# Fitting a nanobody to a ribonuclease P protein

Where greasy side chains sit among charged ones and exposed backbone, a binder faces a chemical trade-off. Burying nonpolar surface is favorable, but polar groups stripped of water need new partners. This site, formed by helices, strands and loops of the ribonuclease P protein component from Desulfovibrionales, posed that problem for a 116-residue nanobody.

Target sequence, possibly a single domain: MVGLSFPKRNRLLSRPEFLACYDGGRRLNSRHFIAYVLPHEHGSWRLGLAVTRKVGSAVRRNRIKRVLREYFRLHQHELSELMDIVVVPKRHVDASSLDLRQVEAELTPMLVRAGLLASEACASREGCRRGAAQGGG

Starting nanobody: EVQLQASGGGLVQAGGSLRLSCAASRSISSFLSMGWYRQAPGKQRELVASIFNLDMTLYPDSVKGRFAISRDNAENTVYLQMNSLKPEDTAVYYCNTKLSRNIQFWGQGTQVTVSS

Backbone model:
Amino acid sequence: MVGLSFPKRNRLLSRPEFLACYDGGRRLNSRHFIAYVLPHEHGSWRLGLAVTRKVGSAVRRNRIKRVLREYFRLHQHELSELMDIVVVPKRHVDASSLDLRQVEAELTPMLVRAGLLASEACASREGCRRGAAQGGG
Amino acid sequence: EVQLQASGGGLVQAGGSLRLSCAASRSISSFLSMGWYRQAPGKQRELVASIFNLDMTLYPDSVKGRFAISRDNAENTVYLQMNSLKPEDTAVYYCNTKLSRNIQFWGQGTQVTVSS
């Protein structure tokens, strides 16, 4: 099931890893989400989701997690390898109406600001497609 | 295509300082990150410092507190200030930029030699 699940190397797994992001990371906000981003030398990006019980029932929390994971899975080959990110949905997020369009509209600008995703100007195929001119020297 | 020009290397006594510069051929404000790596003879290339958006930085423990990365977007240049240099810092230093996840460029190396 390659590409359908989150590889373990892309997950924050422990409480100390989450705490490092909260304590040392840069905090970013959108209407429905908080994101903490922290540069790290792990060799791959890692995602933590912190969906508290205050957001809703277990079913609703799992739906929020599923939509968020889908966003990161769809961008997994575009995300910078040198960052950890924790996403915290705010209490007023509506699990039943949340979809990928809303997550894209809110998370992508935050991730571009943090340098986890390339900006539109840098992400253009003309500006970014020739990365091997000086080759891995 | 991005060209990177590294300069500022040289010979310095232990305890001394050097500042490396890396000038880019296009605007550095559009990159995901820029950074410095080093490679000593017989060793693998290793990260020395990276700078990201929002002035976030990353240093390995071996240089933390002694080295500082900074950038000047108007000059399209990234700097590495190296203080309290040790013989173990002797290496060829390379600057690097990442435009996206899979697109990066390397500059030519500049030799840093720290004598005891």
């Amino acid at each position: 099931m390659v590409g359908l699940s989150f590889p373990k190397r892309n997950r924050l797994l422990s409480r100390p890893e989450f705490l490092a992001c909260y304590d040392g990371g840069r905090r970013l906000n959108s209407r429905h989400f908080i994101a903490y981003v922290l540069p790290h030398e792990h060799g791959s990006w890692r995602l933590g989701l912190a969906v508290t019980r205050k957001v809703g029932s277990a079913v609703r929390r799992n739906r929020i997690k599923r939509v968020l994971r889908e966003y990161f899975r769809l961008h997994q080959h575009e995300l910078s390898e040198l960052m950890d990110i924790v996403v915290v949905p705010k209490r007023h997020v509506d699990a039943s109406s949340l979809d990928l369009r809303q997550v894209e509209a809110e998370l992508t600008p935050m991730l571009v600001r943090a340098g986890l995703l390339a900006s539109e100007a840098c992400a253009s195929r003309e500006g970014c497609r020739r990365g091997a001119a000086q080759g891995g020297g | 295509e991005v060209q990177l020009q590294a300069s500022g290397g040289g010979l310095v006594q232990a305890g001394g300082s050097l500042r490396l510069s890396c000038a880019a051929s296009r605007s550095i404000s559009s990159f995901l990150s820029m950074g410095w790596y080093r490679q000593a003879p017989g060793k693998q290339r290793e990260l020395v410092a990276s700078i990201f958006n929002l002035d976030m930085t990353l240093y390995p423990d071996s240089v933390k507190g002694r080295f500082a990365i900074s950038r000047d977007n108007a000059e399209n240049t990234v700097y590495l200030q190296m203080n309290s240099l040790k013989p173990e810092d002797t290496a060829v230093y390379y600057c690097n930029t990442k435009l996206s996840r899979n697109i990066q460029f390397w500059g030519q190396g500049t030799q840093v030699t720290v004598s005891s």

All structures and binding effects here were inferred by computation, and none was observed experimentally. Residues are numbered sequentially along each chain, without an antibody numbering scheme. Each candidate carried one replacement in the binder and was compared with the incumbent, the best design up to then. CDR1, CDR2 and CDR3 are the binder's variable loops.

## The helix end and the loop beyond it

Tyrosine in place of Asn53, in CDR2, was predicted to be strongly deleterious. The asparagine had hydrogen-bonded to the backbone of the target's Val112 and Arg113, at a helix end, and rested against Arg113, Ala114 and Gly115. The candidate had no reliable pose, perhaps because a large ring could not reproduce that close polar fit.

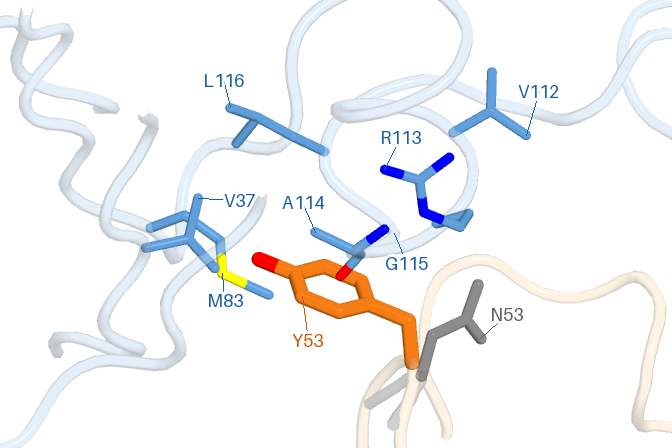
Tyrosine in place of Asn53, overlaid on the earlier pose near target Val112 to Leu116, with the old side chain gray, the new one orange and target residues blue. The close-ups each come from a single predicted structure, whose polar contacts are dashed; only those that persist from model to model count as bonds in the text.

Leucine in place of Ser30, in CDR1, left predicted affinity about the same. The serine had grazed the target's Cys122, whereas leucine lay against Cys128, apparently too peripheral a contact to matter.

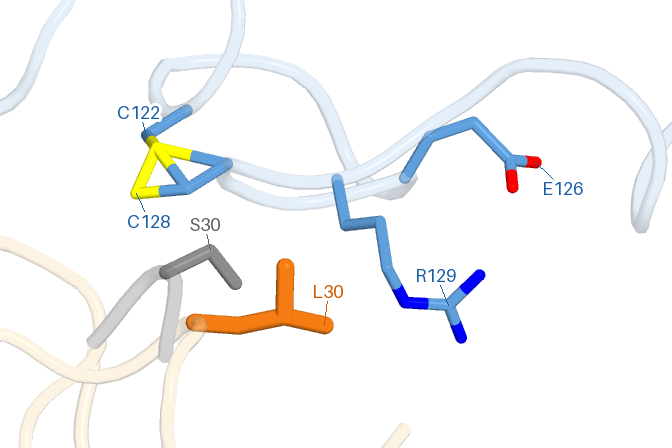
Leucine in place of Ser30, near target Cys122 and Cys128.

With methionine in place of Leu32, also in CDR1, predicted affinity increased. Leucine had contacted the target's Gly115, Leu117 and Ala118. Methionine kept Leu117 and Ala118 and traded Gly115 for Ser80 and Leu116, although the binder's Arg101 stopped packing against target Leu79. The longer, flexible side chain probably fitted better between these target loops. This candidate became the incumbent.

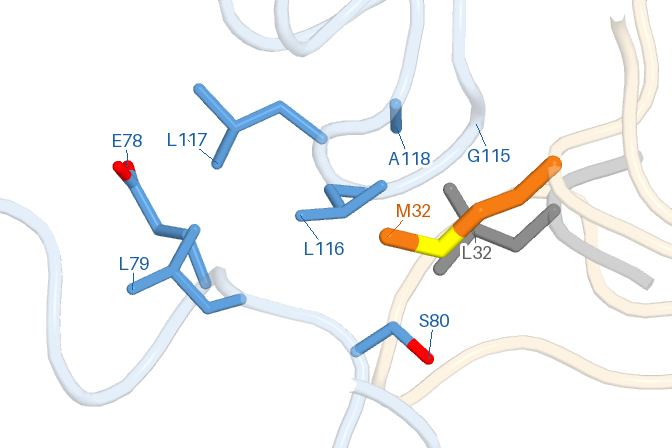
Methionine in place of Leu32, among target Ser80 and Gly115 to Ala118.

Glycine in place of Asn53 sharply decreased predicted affinity. The asparagine's hydrogen bond to the target's Arg113 backbone vanished, and glycine only brushed Ala114, Gly115 and Leu116. The pose shifted, and the binder's Met32, Phe52 and Leu54 lost contact with target Leu116, Met83 and Arg26, respectively. New contacts, including a salt bridge from binder Lys98 to target Glu81, did not compensate. Asparagine thus seemed to hold its neighbors in register.

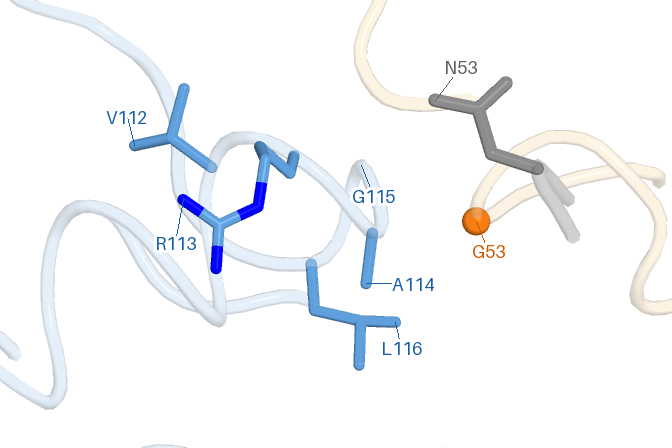
Glycine in place of Asn53, beside target Val112 to Leu116.

Threonine in place of Ser100, in CDR3, was predicted to be neutral. Its extra methyl group firmed up a faint contact with the target's Ala118, and binder Arg101 regained target Leu79, but neither change brought an evident benefit.

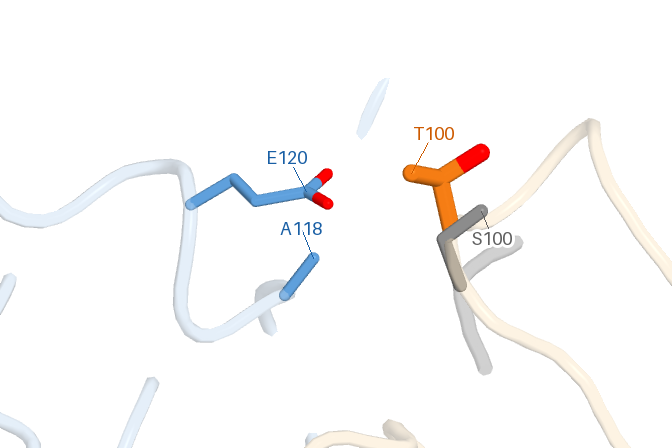
Threonine in place of Ser100, near target Ala118 and Glu120.

Arginine in place of Ser30 made no appreciable difference to predicted affinity. In this incumbent the serine skimmed the target's Ser119, and arginine added only glancing contacts with Ala121, Cys122 and Gly136. It found no salt bridge and probably stayed largely in water.

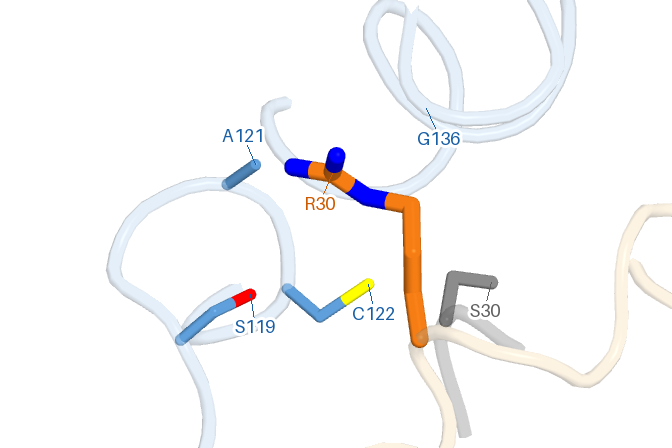
Arginine in place of Ser30, with the old binder overlaid on the new pose, near target Ser119, Ala121, Cys122 and Gly136.

## CDR2 and the target's nonpolar patch

Valine in place of Phe52 was predicted to be severely deleterious. The phenyl ring had covered the target's Pro39, Leu82 and Met83, and without it no dependable pose emerged. Valine is also hydrophobic but much shorter, so it probably could not span this patch.

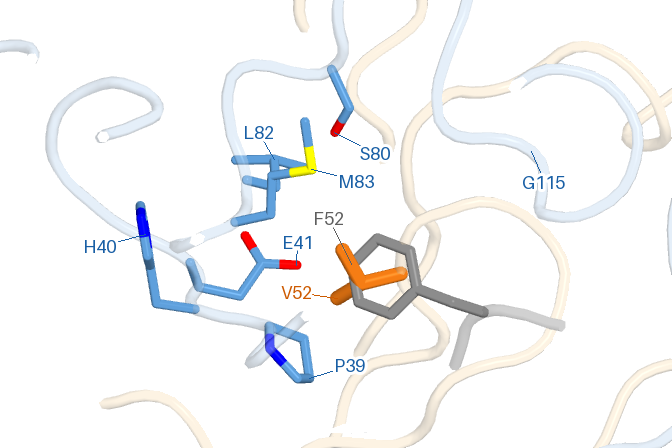
Valine in place of Phe52, near target Pro39, Leu82 and Met83.

Tyrosine in place of Asn53, now on the Met32 background, again caused a large drop in predicted affinity. Asparagine had bonded to the target's Arg113 backbone and touched Ala114, while tyrosine gave no trustworthy pose. With the glycine result, this suggested a need for a small side chain able to hydrogen-bond.

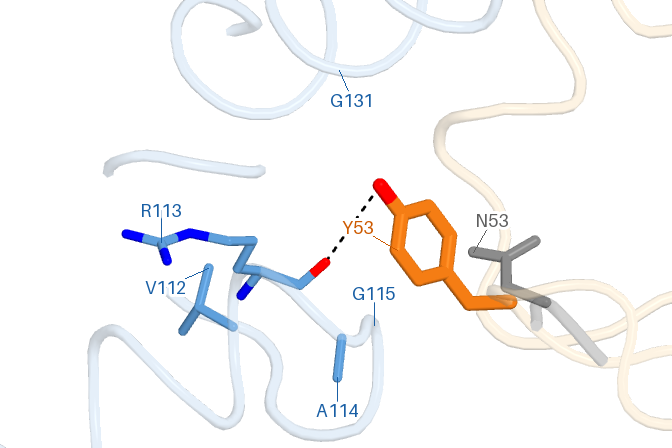
Tyrosine in place of Asn53, near target Val112 to Gly115.

Methionine in place of Ser50, in CDR2, was predicted to be beneficial. Serine had scarcely reached the target's Leu82, whereas methionine packed against it, plausibly extending the nonpolar cover supplied by binder Phe52. Elsewhere, binder Arg101 recovered target Leu79, and binder Asn53 stopped packing against target Arg113 but still bonded to its backbone. The new incumbent carried both Met32 and Met50.

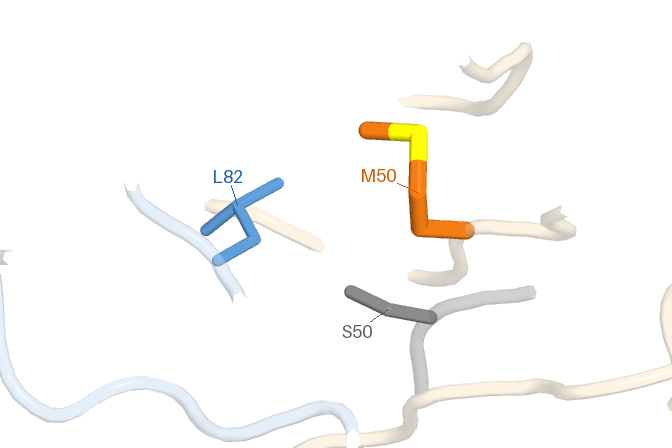
Methionine in place of Ser50, beside target Leu82.

When glycine in place of Asn53 was tried on this incumbent, predicted affinity fell steeply. The asparagine's bonds to the backbone of target Val112 and Arg113 gave way to a backbone-to-backbone bond with Ala114. The pose moved, separating binder Phe52 from target Met83 and binder Arg101 from target Leu79. A hydrogen bond in a different geometry was apparently no substitute.

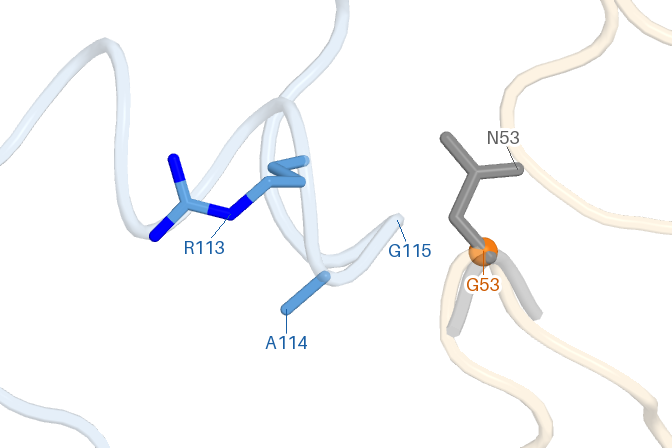
Glycine in place of Asn53, with the old binder overlaid on the new pose, near target Arg113, Ala114 and Gly115.

## CDR3 and the side of CDR1

Threonine in place of Ser100, now alongside both methionines, was once more neutral in the prediction. It sat more snugly against the target's Ala118 than serine had, and binder Asn53 resumed packing against target Arg113. The extra buried surface was presumably too small to count.

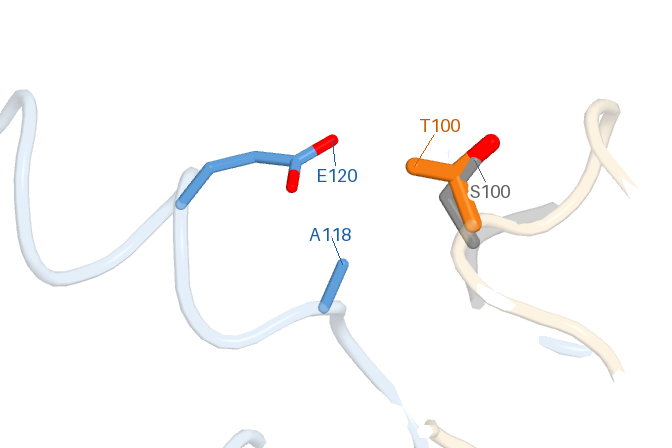
Threonine in place of Ser100, beside target Ala118 and Glu120.

Predicted affinity held steady with asparagine in place of Ser33, in CDR1. Serine had no consistent target contact, and asparagine only just reached the target's Ser80, forming no hydrogen bond to it.

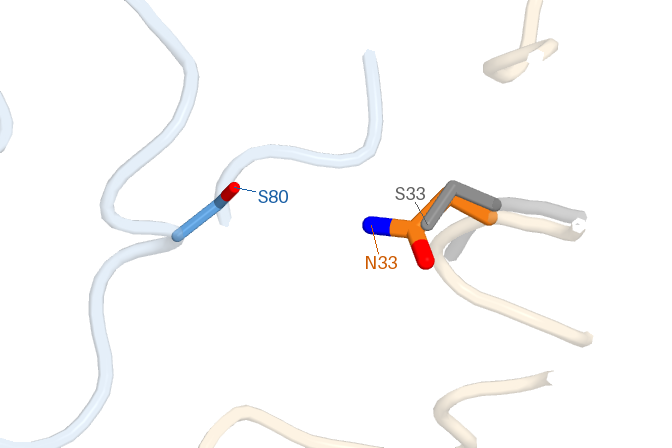
Asparagine in place of Ser33, near target Ser80.

Tyrosine in place of Ser100 decreased predicted affinity. Like threonine, it packed against the target's Ala118, and binder Met32 gained target Gly115. However, binder Arg101 lost its hydrogen bonds to the backbone of target Gln76 and Leu79, along with its packing on Leu79. The bulky ring probably displaced its neighbor, a cost that threonine had avoided.

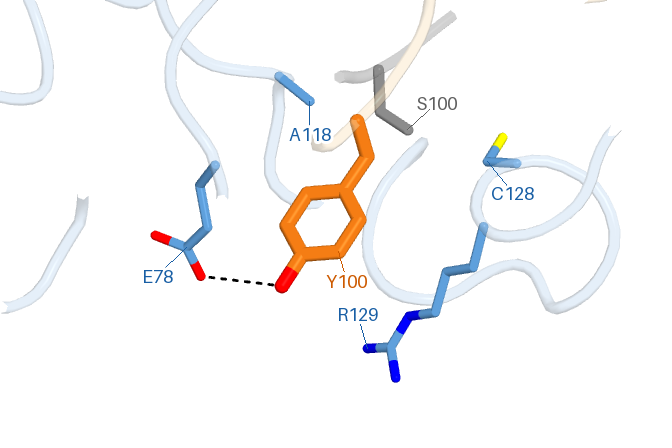
Tyrosine in place of Ser100, near target Glu78, Ala118, Cys128 and Arg129.

Glutamine in place of Ile103, in CDR3, was predicted to be neutral. Isoleucine had only a marginal contact with the target's Cys128 and glutamine had no lasting one, so there seemed little to lose.

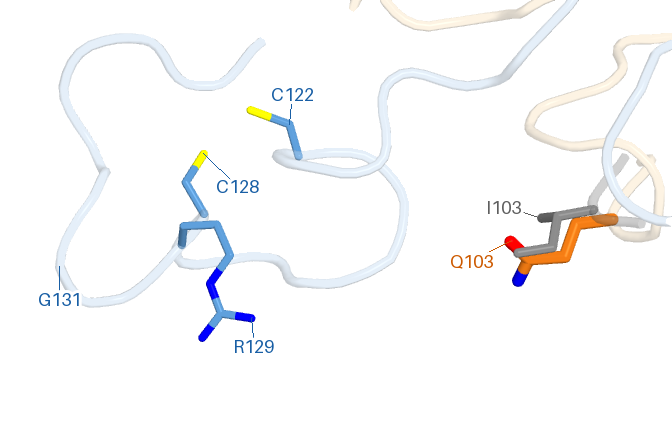
Glutamine in place of Ile103, near target Cys122 and Cys128.

## Around the target's Pro39 and the interface rim

Proline in place of Leu58, in CDR2, produced a large decrease in predicted affinity. Leucine had lain across the target's Pro39, His40 and Glu41, and proline no longer reached Glu41. That loss alone hardly explained the size of the effect. Proline also restricts the backbone and lacks an amide hydrogen, so it may have strained this part of the binder.

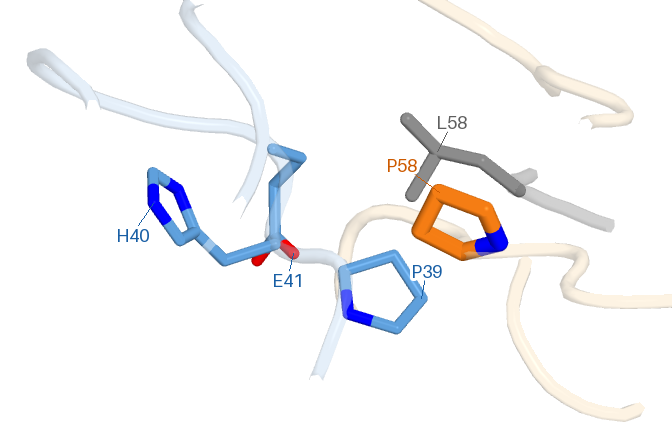
Proline in place of Leu58, beside target Pro39, His40 and Glu41.

Valine in place of Phe52 remained strongly deleterious in the prediction with Met50 present. The ring's contacts with target Pro39, Leu82 and Met83 were again removed, and no credible pose was found. Methionine's cover of Leu82 evidently could not stand in for the ring.

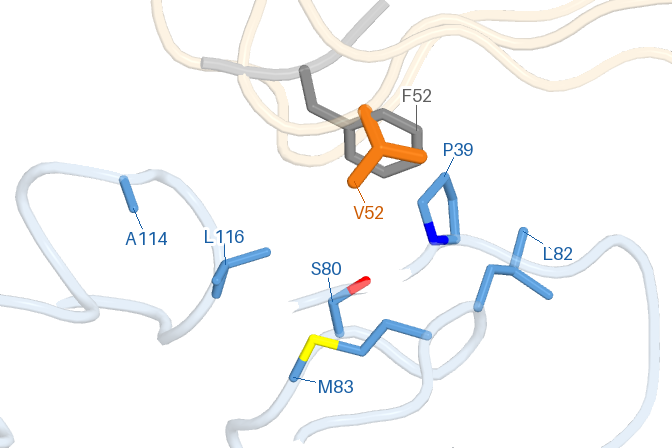
Valine in place of Phe52, near target Pro39, Ser80, Leu82 and Met83.

Glutamate in place of Gln104, in CDR3, left predicted affinity essentially unchanged. Neither residue touched the target consistently, so the added charge had no partner there.

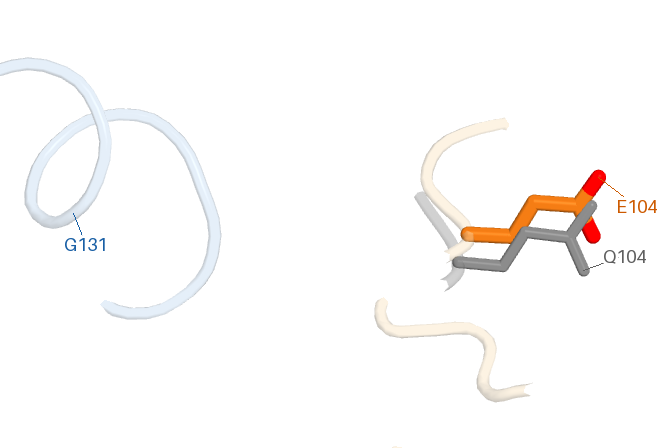
Glutamate in place of Gln104, near target Gly131.

Asparagine in place of Thr57, in CDR2, was predicted to be neutral. Both side chains made only light contact with the target's Pro39, consistent with a minor role.

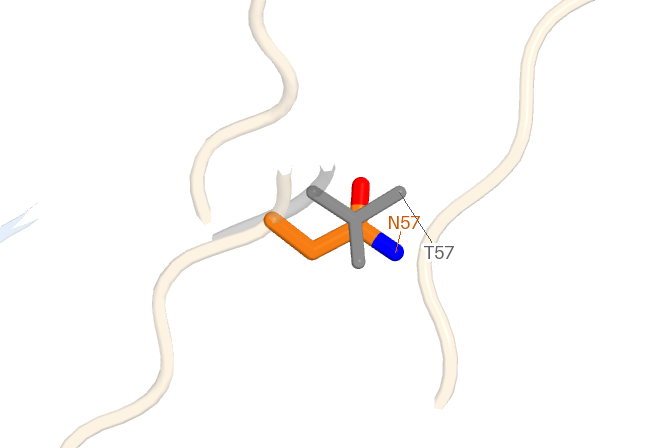
Asparagine in place of Thr57, with no target residue close enough to be drawn.

## What the target wants from a binder

The best design carried methionine in place of both Leu32 and Ser50. Its predicted affinity was far higher than that of the starting nanobody, and its interface was modelled with moderate confidence.

Final nanobody: EVQLQASGGGLVQAGGSLRLSCAASRSISSFMSMGWYRQAPGKQRELVAMIFNLDMTLYPDSVKGRFAISRDNAENTVYLQMNSLKPEDTAVYYCNTKLSRNIQFWGQGTQVTVSS

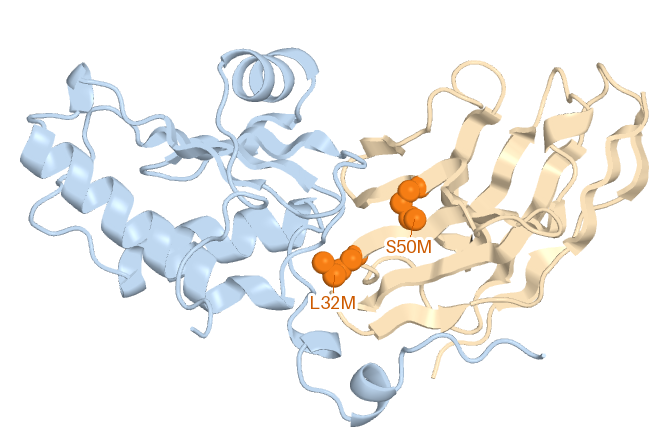
The whole final complex, with the target pale blue, the binder pale orange and the side chains that differ from the start as orange spheres.

The predictions favored a broad nonpolar surface held in register by hydrogen bonds to the target's backbone. The binder's Phe52 supplied a large ring over target Pro39, Leu82 and Met83, and its Leu58 reached along target Pro39 to Glu41. Long, flexible, nonpolar side chains suited binder position 50, against target Leu82, and position 32, between target Ser80 and Leu116 to Ala118. The binder's Leu47, Leu54 and Met56 added packing but were never varied.

For polar anchoring, the predictions favored the compact amide of binder Asn53 at the target's Val112 and Arg113 backbone. Binder Arg101, also never varied, bonded to the backbone of target Gln76 and Leu79 and formed a salt bridge with Glu81, and it appeared to need a small neighbor at position 100.

The replacements tried at binder positions 30, 33, 57, 103 and 104 made little predicted difference. The predictions argued against shrinking Phe52 to valine, exchanging Asn53 for glycine or tyrosine, putting proline at position 58, and crowding Arg101 with a bulky ring at position 100.